# A helical minibinder against a DUF4265 protein from Corynebacterium nuruki

A methionine stood on a β-strand in the middle of the site, with a short loop on one side and more strands on the other. It belonged to the target, a DUF4265 domain-containing protein from Corynebacterium nuruki, of which this sequence may be one domain.

Target: MQNSGHDSTATTVTVPVDGIPGVGSETLAASCLGGARFVVRSVPCAATDVALGDIVECVTVDGRPHLDRVLVRGGGSTLRIAVEDDDPLVYRRIVEGLTAAGCAVEAVGARMLAVGVPADAPREGLDLLVDQWREGGSVLVAPGYTHPGTTGK

Starting binder, 65 residues: SLMERLKRRAREAGLEGDMAPYFSLFEQAYEKRLHKLGMSEEEAEAHVEEIFDDDFETMIKRFLN

Predicted structure:
């Protein structure tokens, strides 16, 4: 049985942060599928209209692929989390809790995390955990891309 | 305001455009310090800038033109 997968050559794609040209952009890791199609392989930190695991179509600008549109939603969502507690054990517990819930967690800086929430995450448990941290004062949370409910699964 | 000072820092580093969408977490941190922790505007702004300086510099370097 032949492998019918796509070329998974590692590369990057550039995506607009707020959809307005010239305001800002973010570079994401990606796998080339052939032609102008790519799978997003890192968690967007700032972009709000694309998520880890999405398949995107790009146009070439100065020899680099730039997001033109999302072709297929992977079902993932993004959370942006800032850890306010100075205790490094609290930071570690937050990362471990998110990872145990199935999330991809990428550090942006000393406190900010970009969190990729997979389509199959146990959302009730995850949302409760994040809410407990927020109410306890350990984190601040802002959404990135939020995938619509169960209809996109 | 904090947002105006952060925008000015970005412009001085050579970045252009409105950066407000990138700063929602910083705004939440400021509001908490001002309204829930009872800091003055100056104290709240200074505290947020001190605590999140590395994260802001990383955003400038990684995600903006």
């Amino acid at each position: 049985m032949q492998n019918s997968g796509h070329d998974s050559t590692a590369t990057t794609v550039t995506v607009p942060v707020d959809g307005i040209p010239g305001v800002g952009s973010e570079t994401l890791a990606a796998s080339c599928l052939g032609g102008a199609r790519f799978v997003v392989r890192s968690v967007p930190c700032a972009a709000t209209d694309v998520a880890l695991g999405d398949i995107v179509e790009c146009v070439t600008v100065d020899g680099r692929p730039h997001l033109d549109r999302v072709l297929v939603r992977g079902g993932g969502s993004t959370l942006r989390i800032a850890v306010e507690d100075d205790d490094p054990l609290v930071y570690r517990r937050i990362v471990e809790g998110l990872t145990a819930a199935g999330c991809a967690v990428e550090a942006v800086g000393a406190r900010m995390l970009a969190v990729g929430v997979p389509a199959d995450a146990p959302r009730e448990g995850l949302d409760l955990l994040v809410d407990q941290w927020r109410e306890g004062g350990s984190v601040l949370v802002a959404p990135g891309y939020t995938h619509p409910g169960t209809t996109g699964k | 305001s904090l947002m105006e000072r952060l925008k000015r820092r970005a412009r001085e580093a050579g970045l252009e455009g409105d950066m407000a969408p990138y700063f929602s977490l910083f705004e939440q941190a400021y509001e908490k310090r001002l309204h829930k922790l009872g800091m003055s505007e100056e104290e709240a702004e200074a505290h947020v800038e001190e605590i999140f300086d590395d994260d802001f510099e990383t955003m400038i370097k990684r995600f903006l033109n």

All structures and binding effects here came from computation, and none was measured.

The binder's second helix lay across the target's strands near that methionine, Met112, while its third followed the target loop from Val108 to Arg111. Each design made one swap in the incumbent, the best binder up to that point.

## 1. P21Y

The P21Y variant was predicted to bind far less avidly than the incumbent, the starting binder. Pro21, in the binder's second helix, had only grazed the target's Asp18 and Arg80. With tyrosine there, the complex could not be modelled reliably. A large aromatic ring may have needed more room than this position offered.

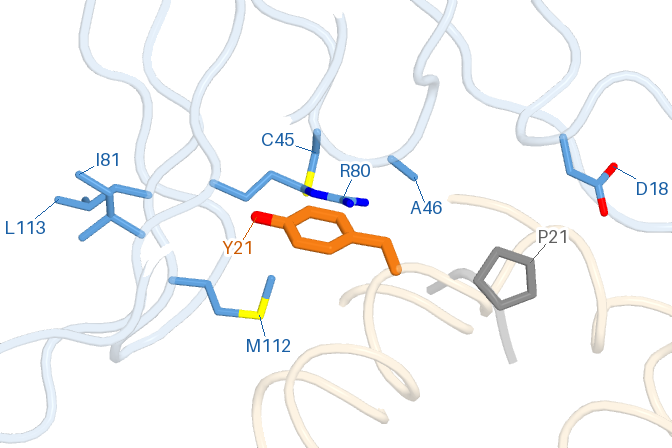
P21Y laid onto the earlier pose near the target's Asp18, Ala46 and Arg80, with the old side chain gray, the new one orange and target residues blue. These views use one predicted model apiece and draw its polar contacts as dashes; some don't hold up in repeat predictions, and the text doesn't count them.

## 2. A29M

Against the incumbent, A29M came out stronger in predicted binding. Ala29, in the second helix, had scarcely reached the target's Glu84 and Leu140, whereas methionine rested against both. Its long, flexible side chain probably filled space that alanine had left empty.

Elsewhere, the binder's Tyr22 gained a hydrogen bond to target Arg80 and contact with Met112, and its Leu25 reached target Ala82. The third helix gave some ground: Ile51 lost its backbone hydrogen bond to target Arg111, Phe52 left that arginine, and Asp55 stopped packing against Met112. A29M became the incumbent.

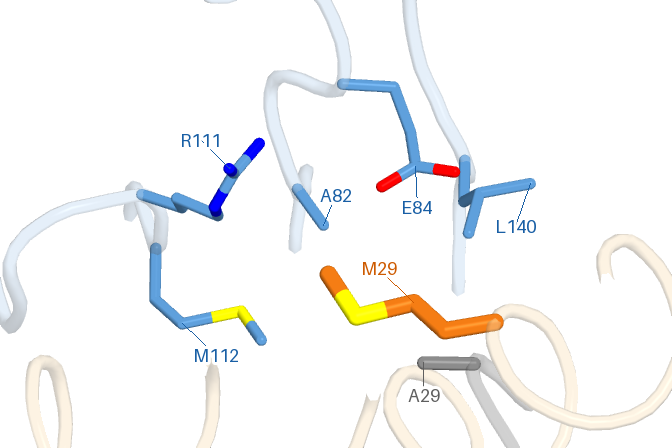
A29M with the target's Glu84, Met112 and Leu140.

## 3. M29H

The M29H variant was predicted to leave the binder much less able to bind. Methionine's contacts with the target's Glu84 and Leu140 gave way to a model with no dependable placement. Histidine is rigid, polar and wide near the backbone, so it may have been unable to enter a space that admitted both alanine and methionine.

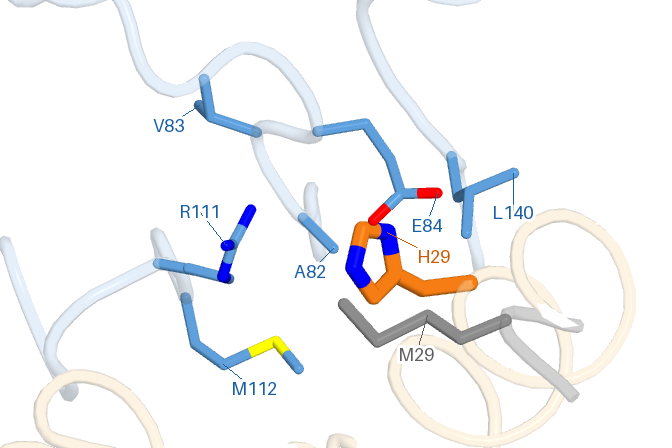
M29H laid onto the earlier pose beside the target's Glu84, Arg111 and Leu140.

## 4. M59F

For M59F, binding was expected to be much weaker than the incumbent's. Met59, in the third helix, had lain against the target's Val108 and Met112. Phenylalanine kept only Val108, and the binder shifted on the target.

The binder's Lys32 gained packing against target Glu84, but Pro21 left target Arg80, and Asp55 and Arg62 lost hydrogen bonds to the target backbone at Arg111 and Ala107, respectively. Hydrophobicity alone was apparently insufficient, perhaps because a flat ring could not follow the surface as methionine did.

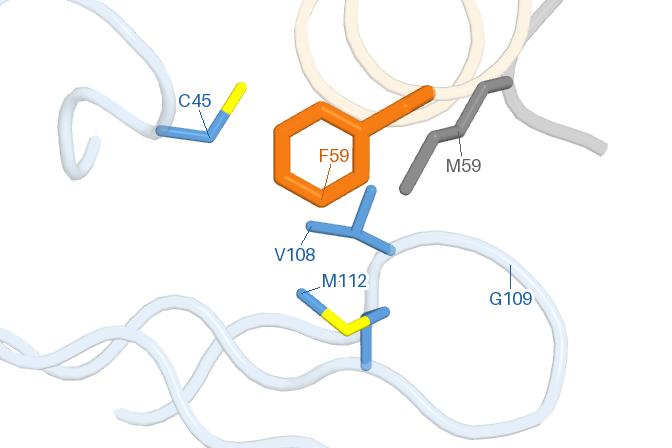
M59F with the target's Val108, Gly109 and Met112.

## 5. Q28V

Computed binding strength for Q28V was far lower than for the incumbent. Gln28, in the second helix, had both leaned on the target's Leu140 and hydrogen-bonded to the backbone of Val141. Valine kept the first contact but had no polar group for the second, and a new contact between binder Arg62 and target Cys45 did not compensate. The lost bond was a likely cause, though valine's poor fit to helices may have contributed.

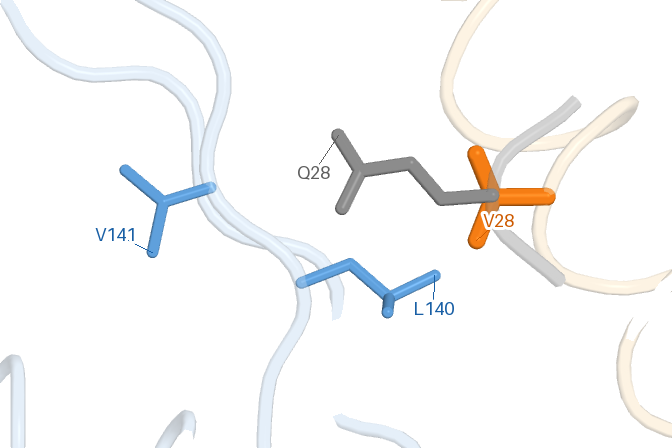
Q28V with the target's Leu140 and Val141.

## 6. F26L

The F26L variant was expected to bind far less avidly than the incumbent. Phe26, in the second helix, had rested on the target's Met112, and the leucine version yielded no trustworthy complex. Aromatic rings associate well with methionine's polarizable sulfur, and a smaller aliphatic group may have been an inadequate substitute.

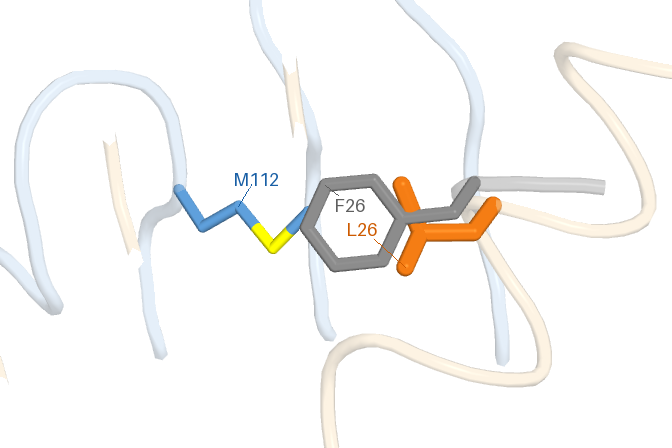
F26L with the target's Met112.

## 7. L25V

Set against the incumbent, L25V was much weaker in the prediction. Leu25, midway along the second helix, had nestled among the target's Arg80, Ile81, Ala82, Met112, Leu140, Val141 and Ala142. With valine, the binder's position became uncertain. Valine is shorter and branches closer to the backbone, so it probably could not fill this largely nonpolar hollow.

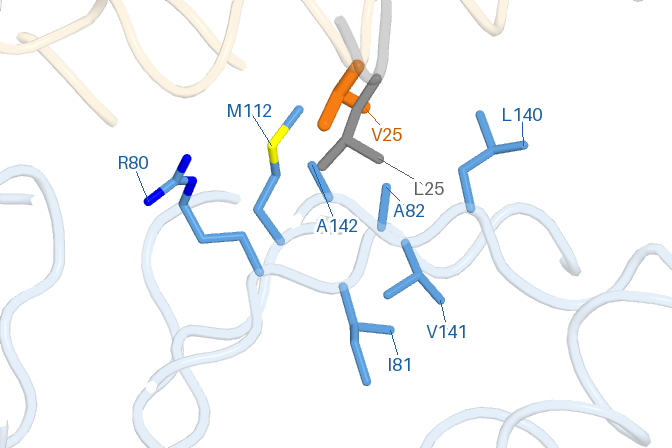
L25V among the target's Arg80, Ala82, Met112 and Leu140.

## 8. M59Q

The M59Q swap left the binder, by prediction, far less able to engage the target. Where methionine had packed against the target's Val108 and Met112, glutamine only brushed them. Binder Met29 also lost touch with target Glu84. Glutamine is similar in length and flexibility but ends in a polar amide. Together with M59F, this suggested that the position needed a side chain both pliable and nonpolar.

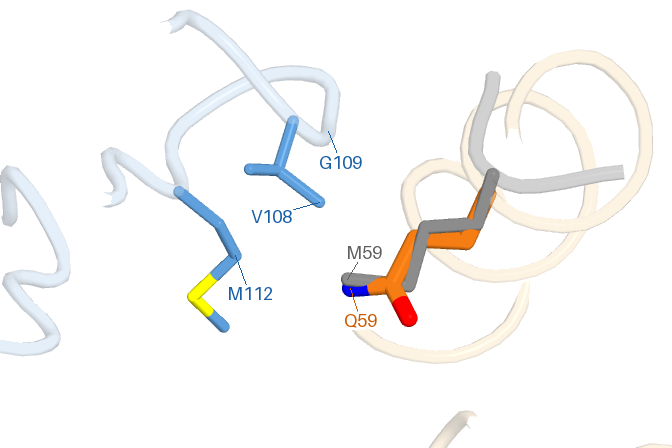
M59Q with the target's Val108 and Met112.

## 9. L25W

For L25W, expected binding was much weaker than the incumbent's. Leucine's seat between the target's Arg80, Met112 and Leu140 had no counterpart in the variant, which could not be placed with confidence. The indole was probably too large. With valine also disfavored, the hollow appeared to select for size and shape.

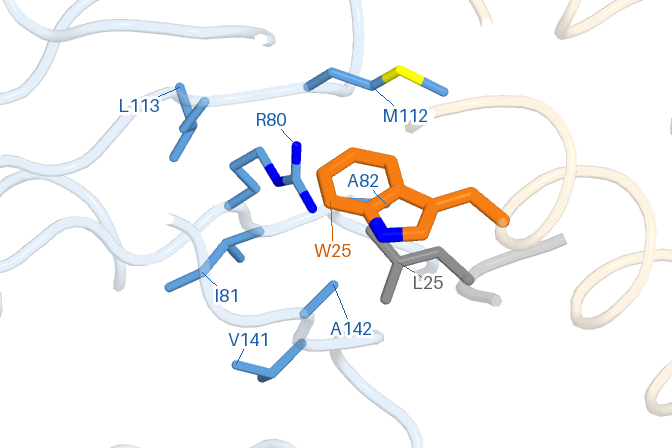
L25W with the target's Arg80, Ala82, Met112 and Ala142.

## 10. F26V

Modelled binding strength for F26V fell far below the incumbent's. Valine hardly reached the target's Met112, which phenylalanine had covered. The binder's Leu25 also lost Met112, and its Met29 lost target Glu84. Both aliphatic replacements had now fared poorly, suggesting that the ring supported neighboring contacts as well as making its own.

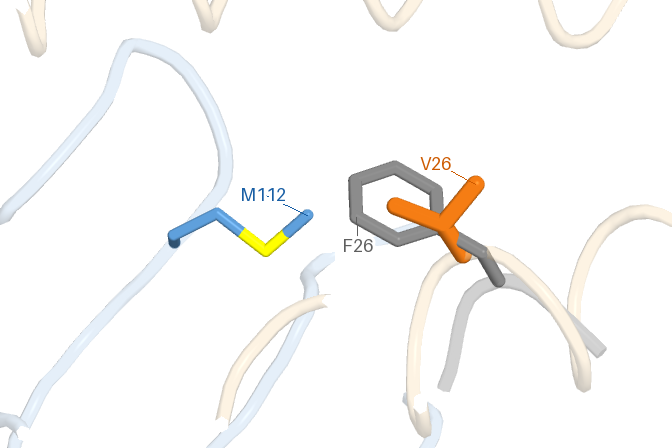
F26V with the target's Met112.

## 11. D55S

The D55S variant was predicted to bind less avidly than the incumbent. Asp55, in the third helix, had lain along the target's Gly109, Ala110 and Arg111, hydrogen-bonding to the backbone of the last two. Serine instead touched target Val108 and bonded to its backbone.

The binder's Met29 gained target Met112 and its Arg62 gained Cys45. However, Arg62 lost Val108 and its bond to Ala107, binder Gln28 lost its bond to Val141, and binder Arg33 came close to the similarly charged target Arg111. A carboxylate can accept hydrogen bonds from successive backbone NH groups, an arrangement a lone hydroxyl probably could not reproduce.

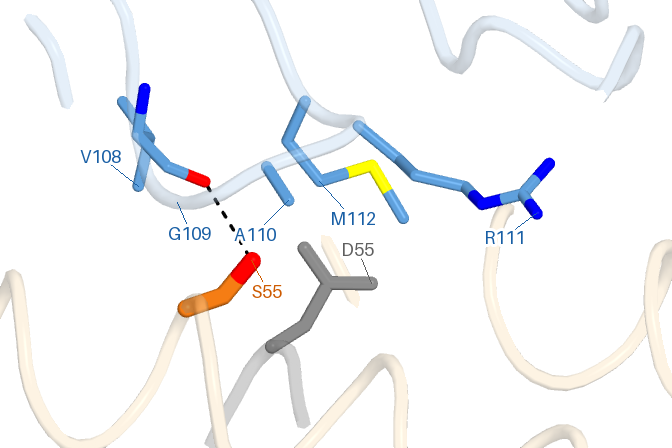
D55S beside the target loop from Val108 to Arg111.

## 12. D55P

Compared with the incumbent, D55P was far weaker in computed binding. Aspartate's bonds to the target's Ala110 and Arg111 were no longer possible, and no reliable arrangement of the complex emerged. Proline lacks even serine's hydroxyl and tends to disrupt helices, which may explain the heavier penalty.

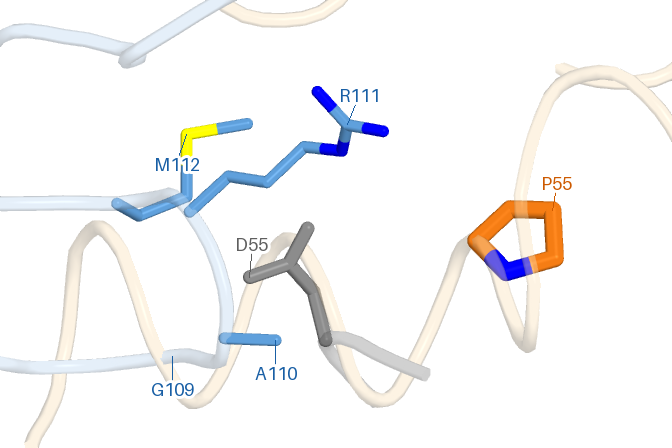
D55P laid onto the earlier pose beside the target's Gly109, Ala110 and Arg111.

## 13. L25Q

The L25Q variant was modelled as much less able to bind. Leucine had fitted against the target's Ala82, Met112, Leu140 and their neighbors, whereas glutamine left the docking unresolved. Its size is close to leucine's, so the likely difficulty was burying an amide, which would give up water in mostly nonpolar surroundings.

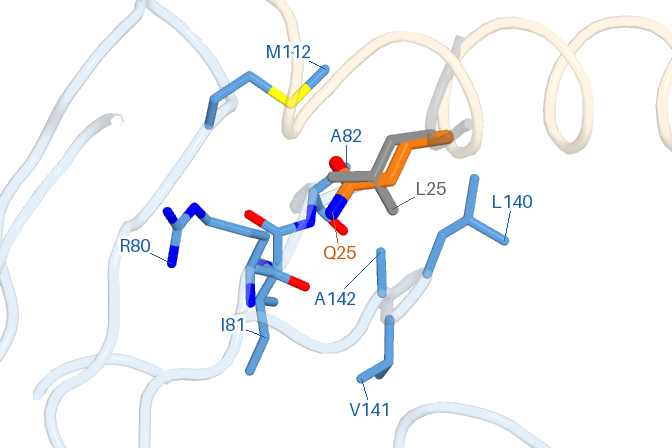
L25Q laid onto the earlier pose among the target's Ala82, Met112 and Leu140.

## 14. Y22F

For Y22F, the expectation was much weaker binding than the incumbent's. Tyr22, in the second helix, had packed against the target's Cys45, Arg80, Val108 and Met112, and hydrogen-bonded to Arg80 and the Cys45 backbone. Phenylalanine preserved that packing but made neither bond. The binder's Phe63 also lost target Cys45, and its Met29 lost Glu84. Because the swap removed only a hydroxyl, the result pointed to that group as an anchor.

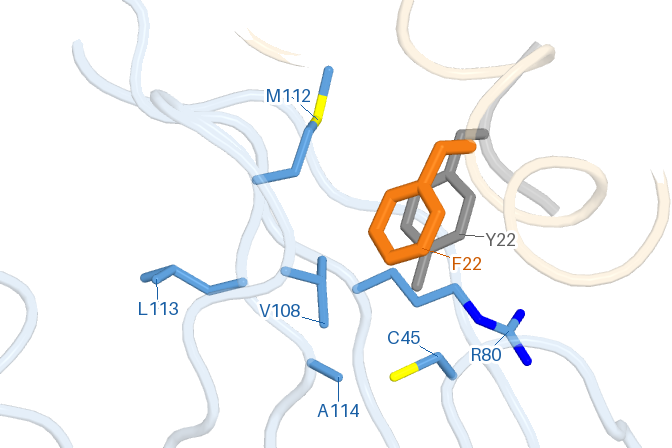
Y22F with the target's Cys45, Arg80, Val108 and Met112.

## 15. L25A

Predicted binding strength for L25A was much lower than for the incumbent. Alanine replaced the side chain that had reached from the target's Arg80 to Ala142, and the model gave no secure position for the binder. Since alanine suits helices well, an unfilled hollow was a more plausible explanation than a weakened helix.

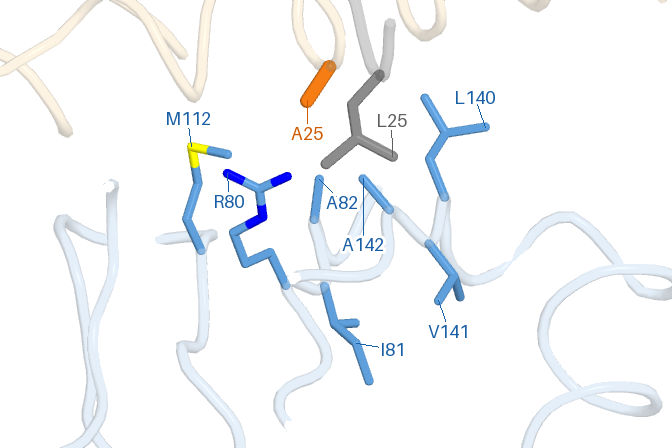
L25A with the target's Arg80, Met112, Leu140 and Ala142.

## 16. D18Q

The D18Q variant was predicted to bind more avidly than the incumbent. The binder's Asp18, early in the second helix, had only skimmed the target's Val17, Ser25 and Ala46. Glutamine hydrogen-bonded to the Ser25 backbone and settled against Ala46, while binder Arg62 gained contact with target Cys45. The extra length and a neutral amide, able to donate as well as accept hydrogen bonds, probably suited this edge of the site. D18Q joined A29M in the new incumbent.

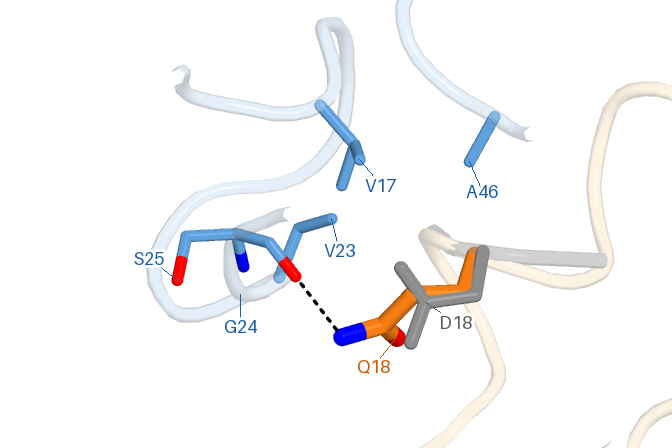
D18Q with the target's Val17, Ser25 and Ala46.

## 17. F56L

In predicted binding, F56L and the incumbent were roughly equivalent. Neither phenylalanine nor leucine at this third-helix position made steady contact with the target, which probably explained the tolerance. The binder's neighboring Asp55 traded a hydrogen bond to the target's Met112 backbone for packing against that residue. The swap was not retained.

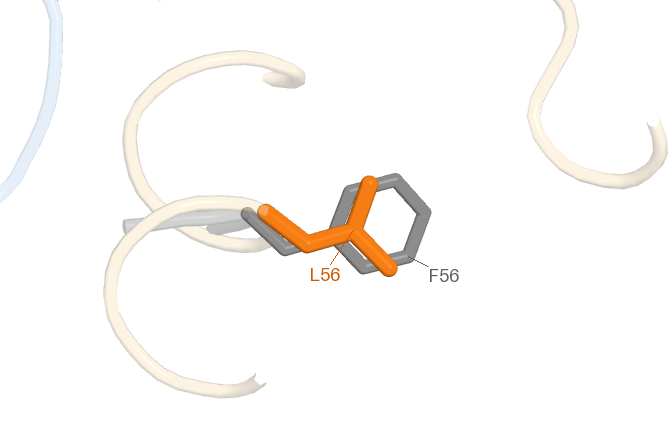
F56L, with no target residue close enough to be drawn.

## What the target wanted from a binder

The best design was A29M/D18Q. Its interface was modelled with confidence, and it was predicted to bind far better than the starting binder.

Final binder: SLMERLKRRAREAGLEGQMAPYFSLFEQMYEKRLHKLGMSEEEAEAHVEEIFDDDFETMIKRFLN

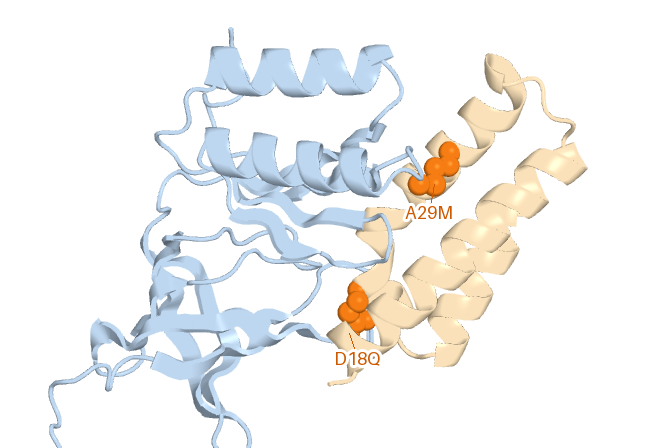
The final complex, with the target pale blue, the binder pale orange and the changed side chains, Gln18 and Met29, as orange spheres.

The predictions favored a closely fitted nonpolar center around the target's Met112. On the binder, this meant leucine at 25 in the hollow among the strands, an aromatic ring at 26, and flexible methionines at 29 and 59.

Around that center, they favored polar groups able to reach the target's backbone: the binder's Gln18 to Ser25, Tyr22 to Cys45, Gln28 to Val141, and Asp55 to the stretch from Ala110 to Met112. The final model also had salt bridges from binder Lys32 and Arg33 to target Glu84 and from binder Arg62 to Glu106, with binder Phe63 lying against Cys45, Ala46 and Val108. No swap tested those positions.

The predictions argued against smaller, larger or polar replacements for the binder's Leu25, aliphatic ones for Phe26, and the rings or amide tried at 21, 29 and 59. They also disfavored giving up the hydrogen-bonding groups at 22, 28 and 55. Both predicted gains came from lengthening a side chain that had only just reached the target, though P21Y suggested that the added bulk also had to fit.